The target is the ASPIC/UnbV domain-containing protein of the sponge Geodia barretti, possibly just one domain of it. Its binding site consists of beta strands and adjoining loops, mixing hydrophobic and acidic side chains.

Target sequence: MGPVFVWMNGGGENHWVTLVLKGRMGVDGTGSNADAVGARVHLNAGGRTQVQEVRAGSSYLSMDSIALEFGIGTAVMVDEIEVRWPSGRIQVIEDVPADQVVAIEEPGS

Starting 73-residue minibinder: NIYLFPRPRNGGAPIPVRLDGGNMSYEERRKAYTAQLERLKKVDPEMYEYQRRIIEAVLERMRRREERRARQQ

Predicted structure:
């Protein structure tokens, strides 16, 4: 039986990205709420588009940011991330490597 | 700002690269990733080898796109 590290690292079997979004309210008091609750993310990788929304959960008693986790299969990069902020702002990030935490701050006005 | 980093192991500090609003040229990205990888190599050589392969693939795609644009001028 092979070691788990080898299968997780080299097989091309299950790549990922984790997105952590920070709204401008936590920065300069404008725009989206600090935890970006209600943001909608469209992620394009491996010929597929996935959609997730930032939702409030057990973190209501925590200062930790809410994370969105995406599995992207054998793709080694994300072609595009579109963030639709609660404020209505649209942000696009391209060519993101796999196996990264991606911390995204809402752009200013 | 946009920050990218591999997930730290055992609670170690992240080693991030900053993307300037996601609108960086190939050369700007290459320099940023090179600096991140050099730091990662010193701190976590196993993770460095893993991340280097992925980053090189990303950079190669970006390089080809830049070359196509240059030829269309």
């Amino acid at each position: 039986m092979g070691p788990v590290f080898v299968w997780m690292n080299g097989g091309g079997e299950n790549h990922w990205v984790t997105l952590v979004l920070k709204g401008r309210m936590g920065v300069d008091g404008t725009g989206s709420n600090a935890d970006a609750v209600g943001a909608r993310v469209h992620l394009n990788a491996g010929g597929r588009t996935q959609v997730q929304e930032v939702r409030a959960g057990s973190s209501y008693l925590s200062m930790d940011s809410i994370a969105l986790e995406f599995g992207i299969g054998t793709a080694v990069m994300v072609d595009e991330i579109e963030v639709r902020w609660p404020s209505g702002r649209i942000q696009v990030i391209e060519d993101v490597p796999a196996d990264q935490v991606v911390a995204i701050e809402e752009p200013g006005s | 700002n946009i920050y990218l980093f591999p997930r730290p192991r055992n609670g170690g500090a992240p080693i991030p690269v900053r993307l300037d609003g996601g609108n960086m040229s190939y050369e700007e990205r290459r320099k940023a990733y090179t600096a991140q990888l050099e730091r990662l190599k010193k701190v976590d050589p196993e993770m460095y080898e893993y991340q280097r392969r992925i980053i090189e693939a990303v950079l190669e795609r970006m390089r080809r796109r830049e070359e196509r644009r240059a030829r269309q001028q």

The binder's first strand pairs with the target strand that includes Val101 and Ala103, while two binder helices cover the region around target Pro97. All structures and outcomes here are computed rather than measured, so real binding may differ. Each round makes substitutions in the incumbent, the best binder design so far.

## Round 1: Gly21 and Met62

Serine in place of Gly21, with isoleucine in place of Met62, is favored by the calculation, and both are carried forward. Ser21 brushes target Gln91, where glycine had no lasting contact, and Ile62 rests against target Asp95 as methionine did. Binder Gln51 gains a hydrogen bond to the backbone of target Asp99. Both new residues are less flexible, which may help, but their effects cannot be separated.

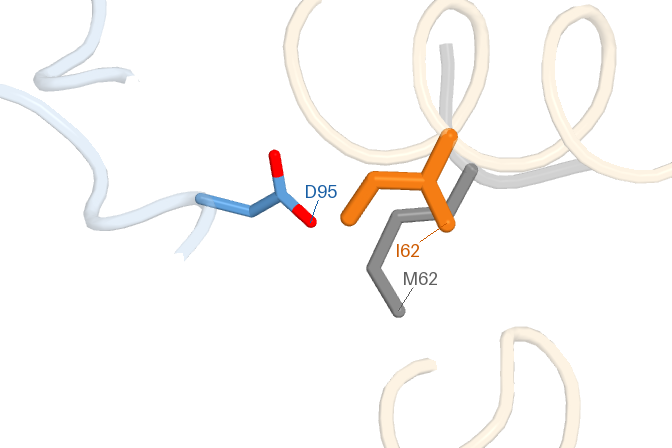
Isoleucine in place of Met62 beside target Asp95, with the old side chain gray, the new one orange and the target blue. These views use one predicted model apiece and draw its polar contacts as dashes; a bond that most other predictions lack is treated as absent in the text.

## Round 2: Tyr33 and Ala57

With phenylalanine in place of Tyr33 and valine in place of Ala57, the design ranks far lower. The ring still meets target Pro97, and Val57 newly reaches target Val76. However, binder Phe5 and Arg7 lose their hydrogen bonds to target Gln100 and Thr18, so the added bulk may shift the binder.

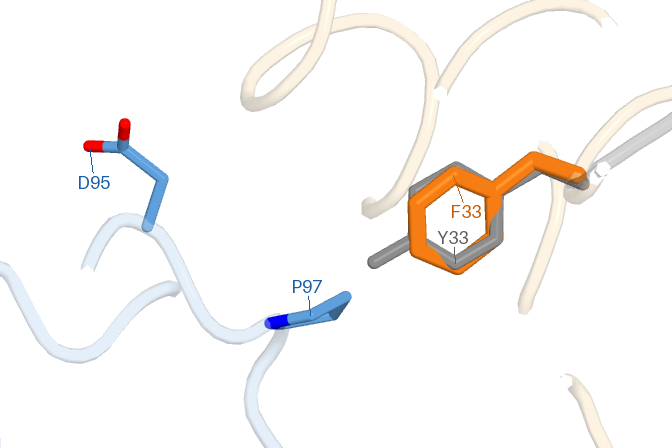
Phenylalanine in place of Tyr33, with target Asp95 and Pro97.

## Round 3: Leu4 and Tyr33

Lysine in place of Leu4 and serine in place of Tyr33 are strongly disfavored together. In the incumbent, Leu4 lies against target Val96 and Val102, and Tyr33 against target Pro97. The variant cannot be placed reliably, plausibly because it brings a charge to a hydrophobic patch while removing a ring.

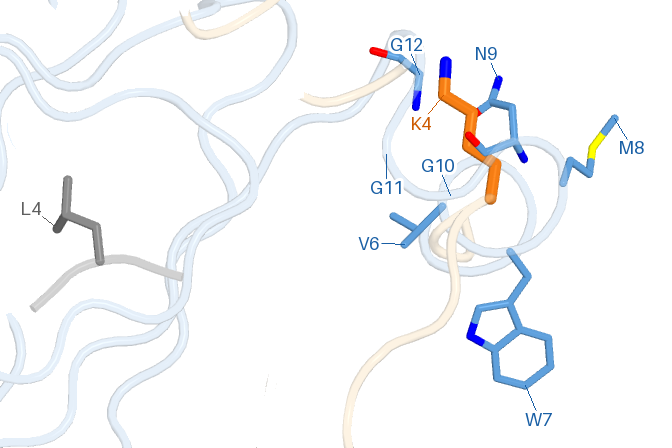
Lysine in place of Leu4, overlaid on the incumbent's pose, with target Val6 through Gly12.

## Round 4: Phe5 and Pro6

Leucine in place of Phe5, with isoleucine in place of Pro6, ranks about level, and the incumbent stays. Leu5 keeps the backbone pairing and side-chain contact with target Val101 but loses the hydrogen bond to target Gln100. Ile6 meets that glutamine more fully than proline did, perhaps compensating.

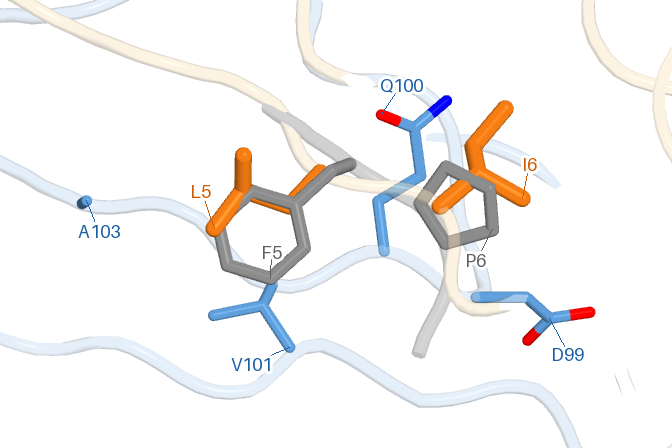
Leucine in place of Phe5 and isoleucine in place of Pro6, with target Asp99, Gln100, Val101 and Ala103.

## Round 5: Asn1 and Ile54

Tyrosine in place of Asn1 and threonine in place of Ile54 are expected to give a much weaker binder. Position 1 bonds to target Glu105 through its backbone, which tyrosine preserves. Ile54 sat against target Pro97 and Asp99, whereas the smaller, polar threonine only grazes that area, making it the likelier cause.

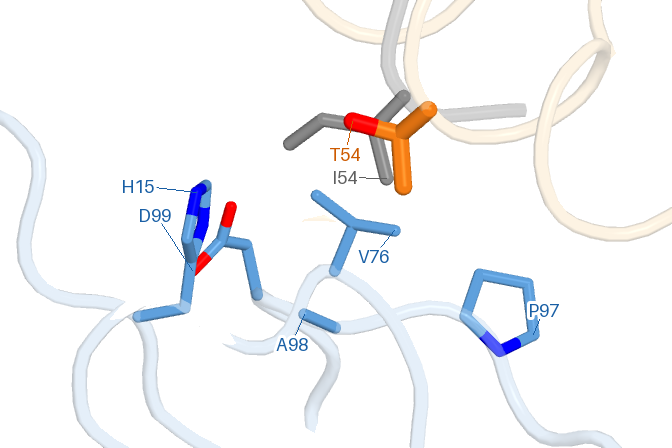
Threonine in place of Ile54, with target His15, Val76 and Pro97 through Asp99.

## Round 6: Arg61 and Arg65

The calculation disfavors lysine in place of Arg61 combined with histidine in place of Arg65. Lys61 keeps the contact with target Met77 and gains a salt bridge to target Asp79. Histidine, shorter and mostly uncharged, loses the salt bridge to target Asp95, which may outweigh that gain.

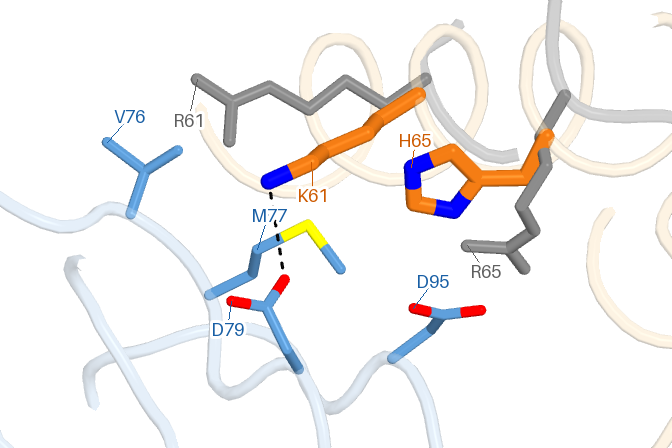
Lysine in place of Arg61 and histidine in place of Arg65, with target Val76, Met77, Asp79 and Asp95.

## Round 7: Leu4 and Arg7

Proline in place of Leu4, with alanine in place of Arg7, is computed to be highly unfavorable. No dependable bound arrangement emerges. Proline probably distorts the pairing strand, and alanine is too short to reproduce arginine's contact with target Trp16 or its hydrogen bond to target Thr18.

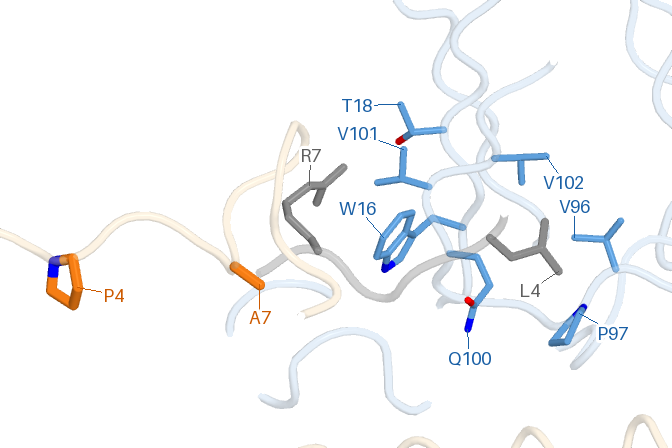
Proline in place of Leu4 and alanine in place of Arg7, overlaid on the incumbent's pose, with target residues including Trp16, Thr18, Val96 and Val102.

## Round 8: Phe5 and Tyr50

Leucine in place of both Phe5 and Tyr50 ranks far lower. Leu5 behaves as in round 4. Tyr50 touched target Gly11 and Asp99 and hydrogen-bonded to the latter, while Leu50 makes no lasting contact. This suggests that tyrosine's reach and hydroxyl suit the acidic loop.

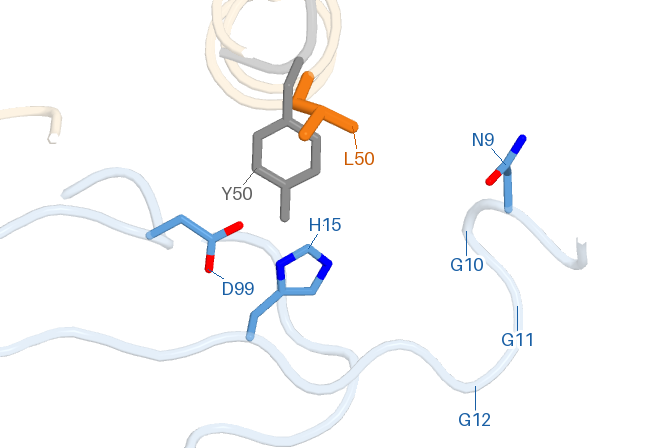
Leucine in place of Tyr50, with target Asn9 through Gly12, His15 and Asp99.

## Round 9: Ser21 and Tyr33

A much weaker binder is expected from methionine in place of Ser21 and leucine in place of Tyr33. Position 21 trades a glancing contact with target Gln91 for one with target Asp95. Leu33 only skims target Pro97, consistent with a flat aromatic face fitting proline's ring better than a branched chain does.

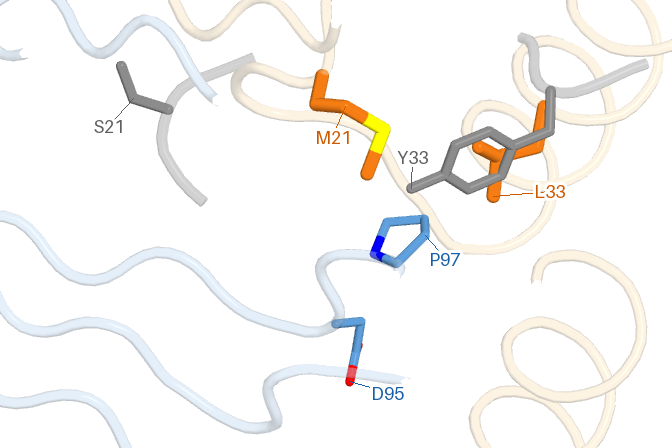
Methionine in place of Ser21 and leucine in place of Tyr33, with the incumbent overlaid on the new pose beside target Asp95 and Pro97.

## Round 10: Ile2 and Tyr33

Leucine in place of Ile2, with isoleucine in place of Tyr33, is strongly disfavored. Ile2 rested on target Ile93 and Ile104, and Tyr33 on target Pro97. The variant's placement is too uncertain for contacts to explain the result, though both new residues are hydrophobic, hinting that shape matters too.

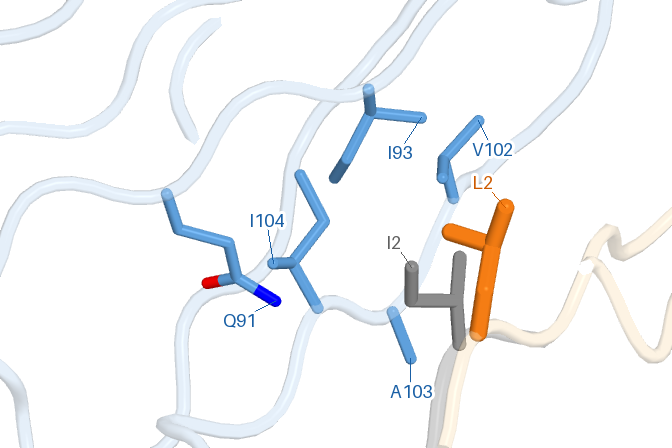
Leucine in place of Ile2, with target Gln91, Ile93 and Val102 through Ile104.

## Round 11: Leu4 and Tyr33

With isoleucine in place of Leu4 and valine in place of Tyr33, the design ranks much lower. Ile4 keeps target Val102 but loses target Val96. Neither Val33 nor binder Ile54 now sits against target Pro97, so uncovering that proline may account for part of the drop.

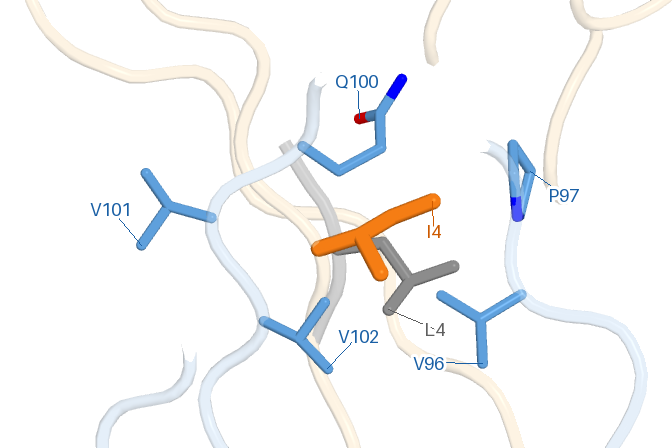
Isoleucine in place of Leu4, with target Val96, Pro97 and Gln100 through Val102.

## Round 12: Tyr33 and Ile55

Phenylalanine in place of both Tyr33 and Ile55 is computed to be very unfavorable. Both positions still contact target Pro97, but Phe55 also reaches target Gln100, which loses its hydrogen bond to the backbone of binder Phe5. The larger residue at 55 may crowd the strand pairing.

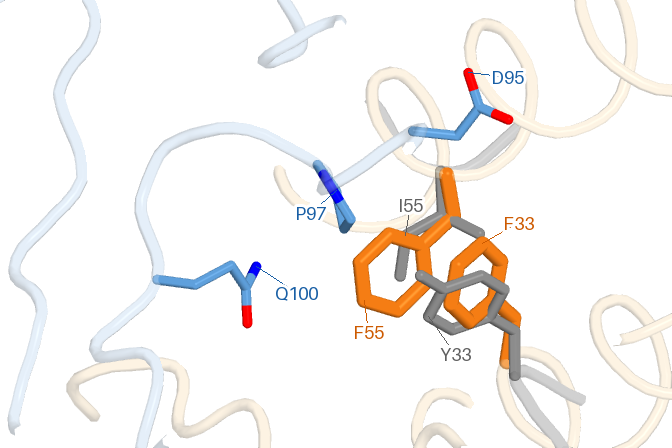
Phenylalanine in place of Ile55 and Tyr33, with target Asp95, Pro97 and Gln100.

## Round 13: Asn1 and Arg7

The calculation strongly disfavors tryptophan in place of Asn1 together with glycine in place of Arg7. Trp1 retains only the backbone-to-backbone part of the bonding to target Glu105. Gly7 gains a backbone hydrogen bond with target Asp99 but gives up target Trp16 and Thr18, apparently a poor exchange.

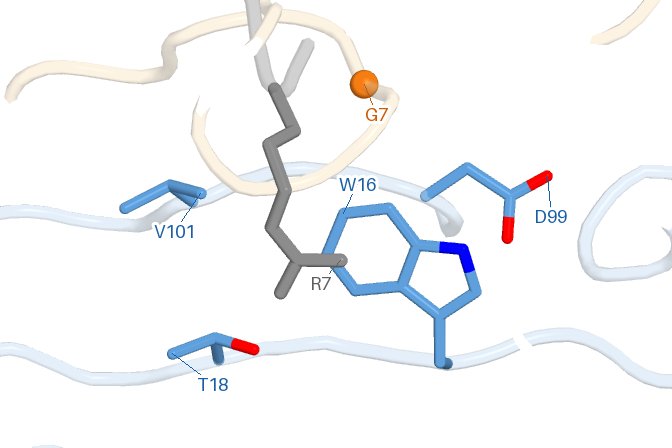
Glycine in place of Arg7, with target Trp16, Thr18, Asp99 and Val101.

## Round 14: Leu19 and Tyr33

Isoleucine in place of Leu19, with phenylalanine in place of Tyr33, ranks higher and becomes the incumbent. Ile19 lightly touches target Ile93, where leucine had no lasting contact, and Phe33 stays on target Pro97. These small differences do not clearly explain the gain. They do show that phenylalanine can be tolerated, casting suspicion on Val57 and Phe55 in rounds 2 and 12.

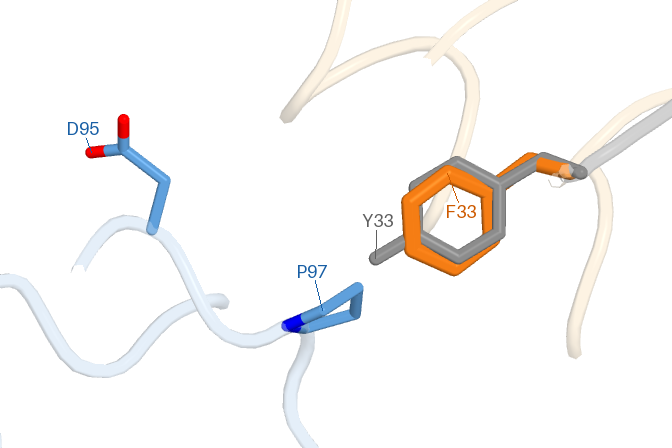
Phenylalanine in place of Tyr33, beside target Asp95 and Pro97.

## Round 15: Phe5 and Met47

Leucine in place of Phe5 and serine in place of Met47 rank far below the new incumbent. Leu5 again loses the bond to target Gln100, and binder Arg7 and Gln51 lose hydrogen bonds to target Thr18 and Asp99. Neither residue at 47 holds a target contact, so any effect there is presumably indirect.

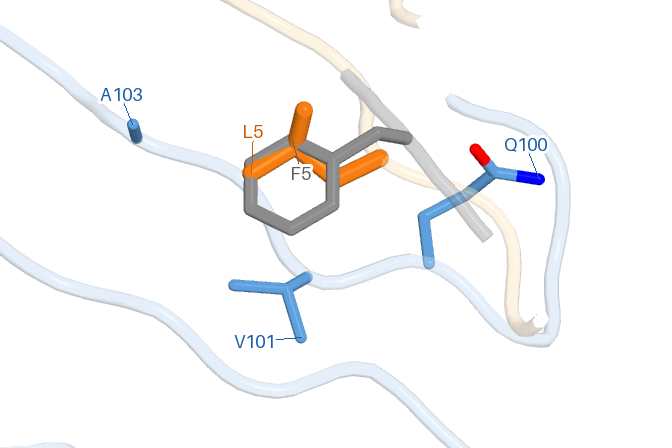
Leucine in place of Phe5, with target Gln100, Val101 and Ala103.

## Round 16: Phe5 and Arg7

With leucine in place of Phe5 and proline in place of Arg7, the design is expected to be a far weaker binder. Pro7 contacts target Trp7 and Trp16 but lacks arginine's hydrogen bond to target Thr18, and Leu5 lacks the bond to target Gln100. Nonpolar contact seems not to replace these polar links.

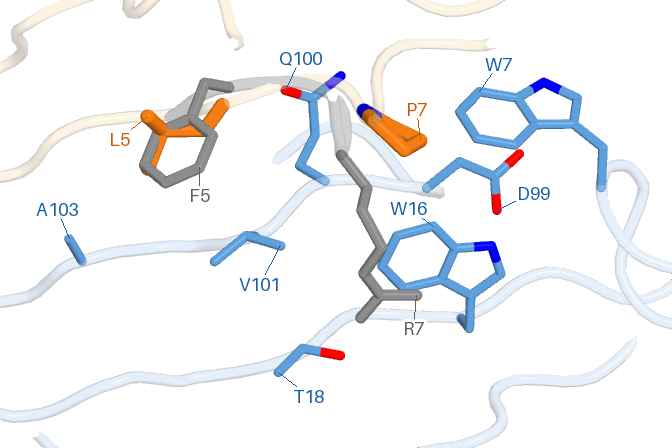
Proline in place of Arg7 and leucine in place of Phe5, with target residues including Trp7, Trp16, Thr18, Gln100 and Val101.

## What the target wants

The best design comes from round 14. It carries Ile19, Ser21, Phe33 and Ile62, ranks far higher than the start, and has a confidently predicted interface.

Final sequence: NIYLFPRPRNGGAPIPVRIDSGNMSYEERRKAFTAQLERLKKVDPEMYEYQRRIIEAVLERIRRREERRARQQ

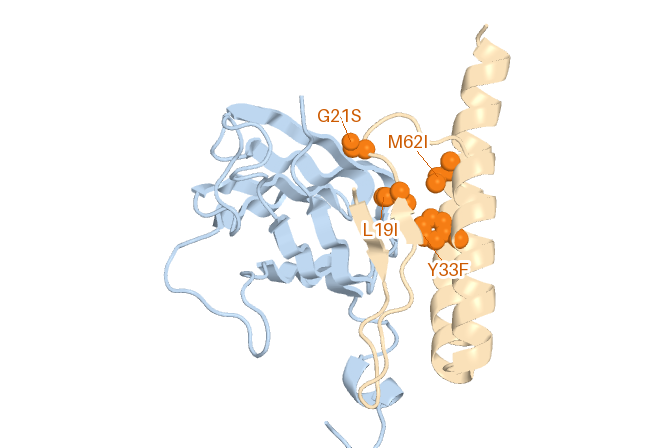
The final complex, with the target pale blue, the binder pale orange and side chains that differ from the start as orange spheres.

Because substitutions came in pairs, preferences at single positions are inferences. The predictions favor a binder strand paired along target Val101 to Glu105, with hydrophobic Ile2 on target Ile93 and Ile104, Leu4 on target Val96 and Val102, and Phe5 on target Val101. Around target Pro97, they favor an aromatic ring at binder position 33 and aliphatic side chains at 54 and 55. At the edges, they favor long polar side chains: Arg7 for target Trp16 and Thr18, Tyr50 for target Asp99, and Arg65 for target Asp95.

The predictions disfavor designs with charge or proline at binder position 4, a nonaromatic residue at 33, a small polar residue at 54, extra bulk at 55 or 57, or shorter side chains at 7, 50 and 65.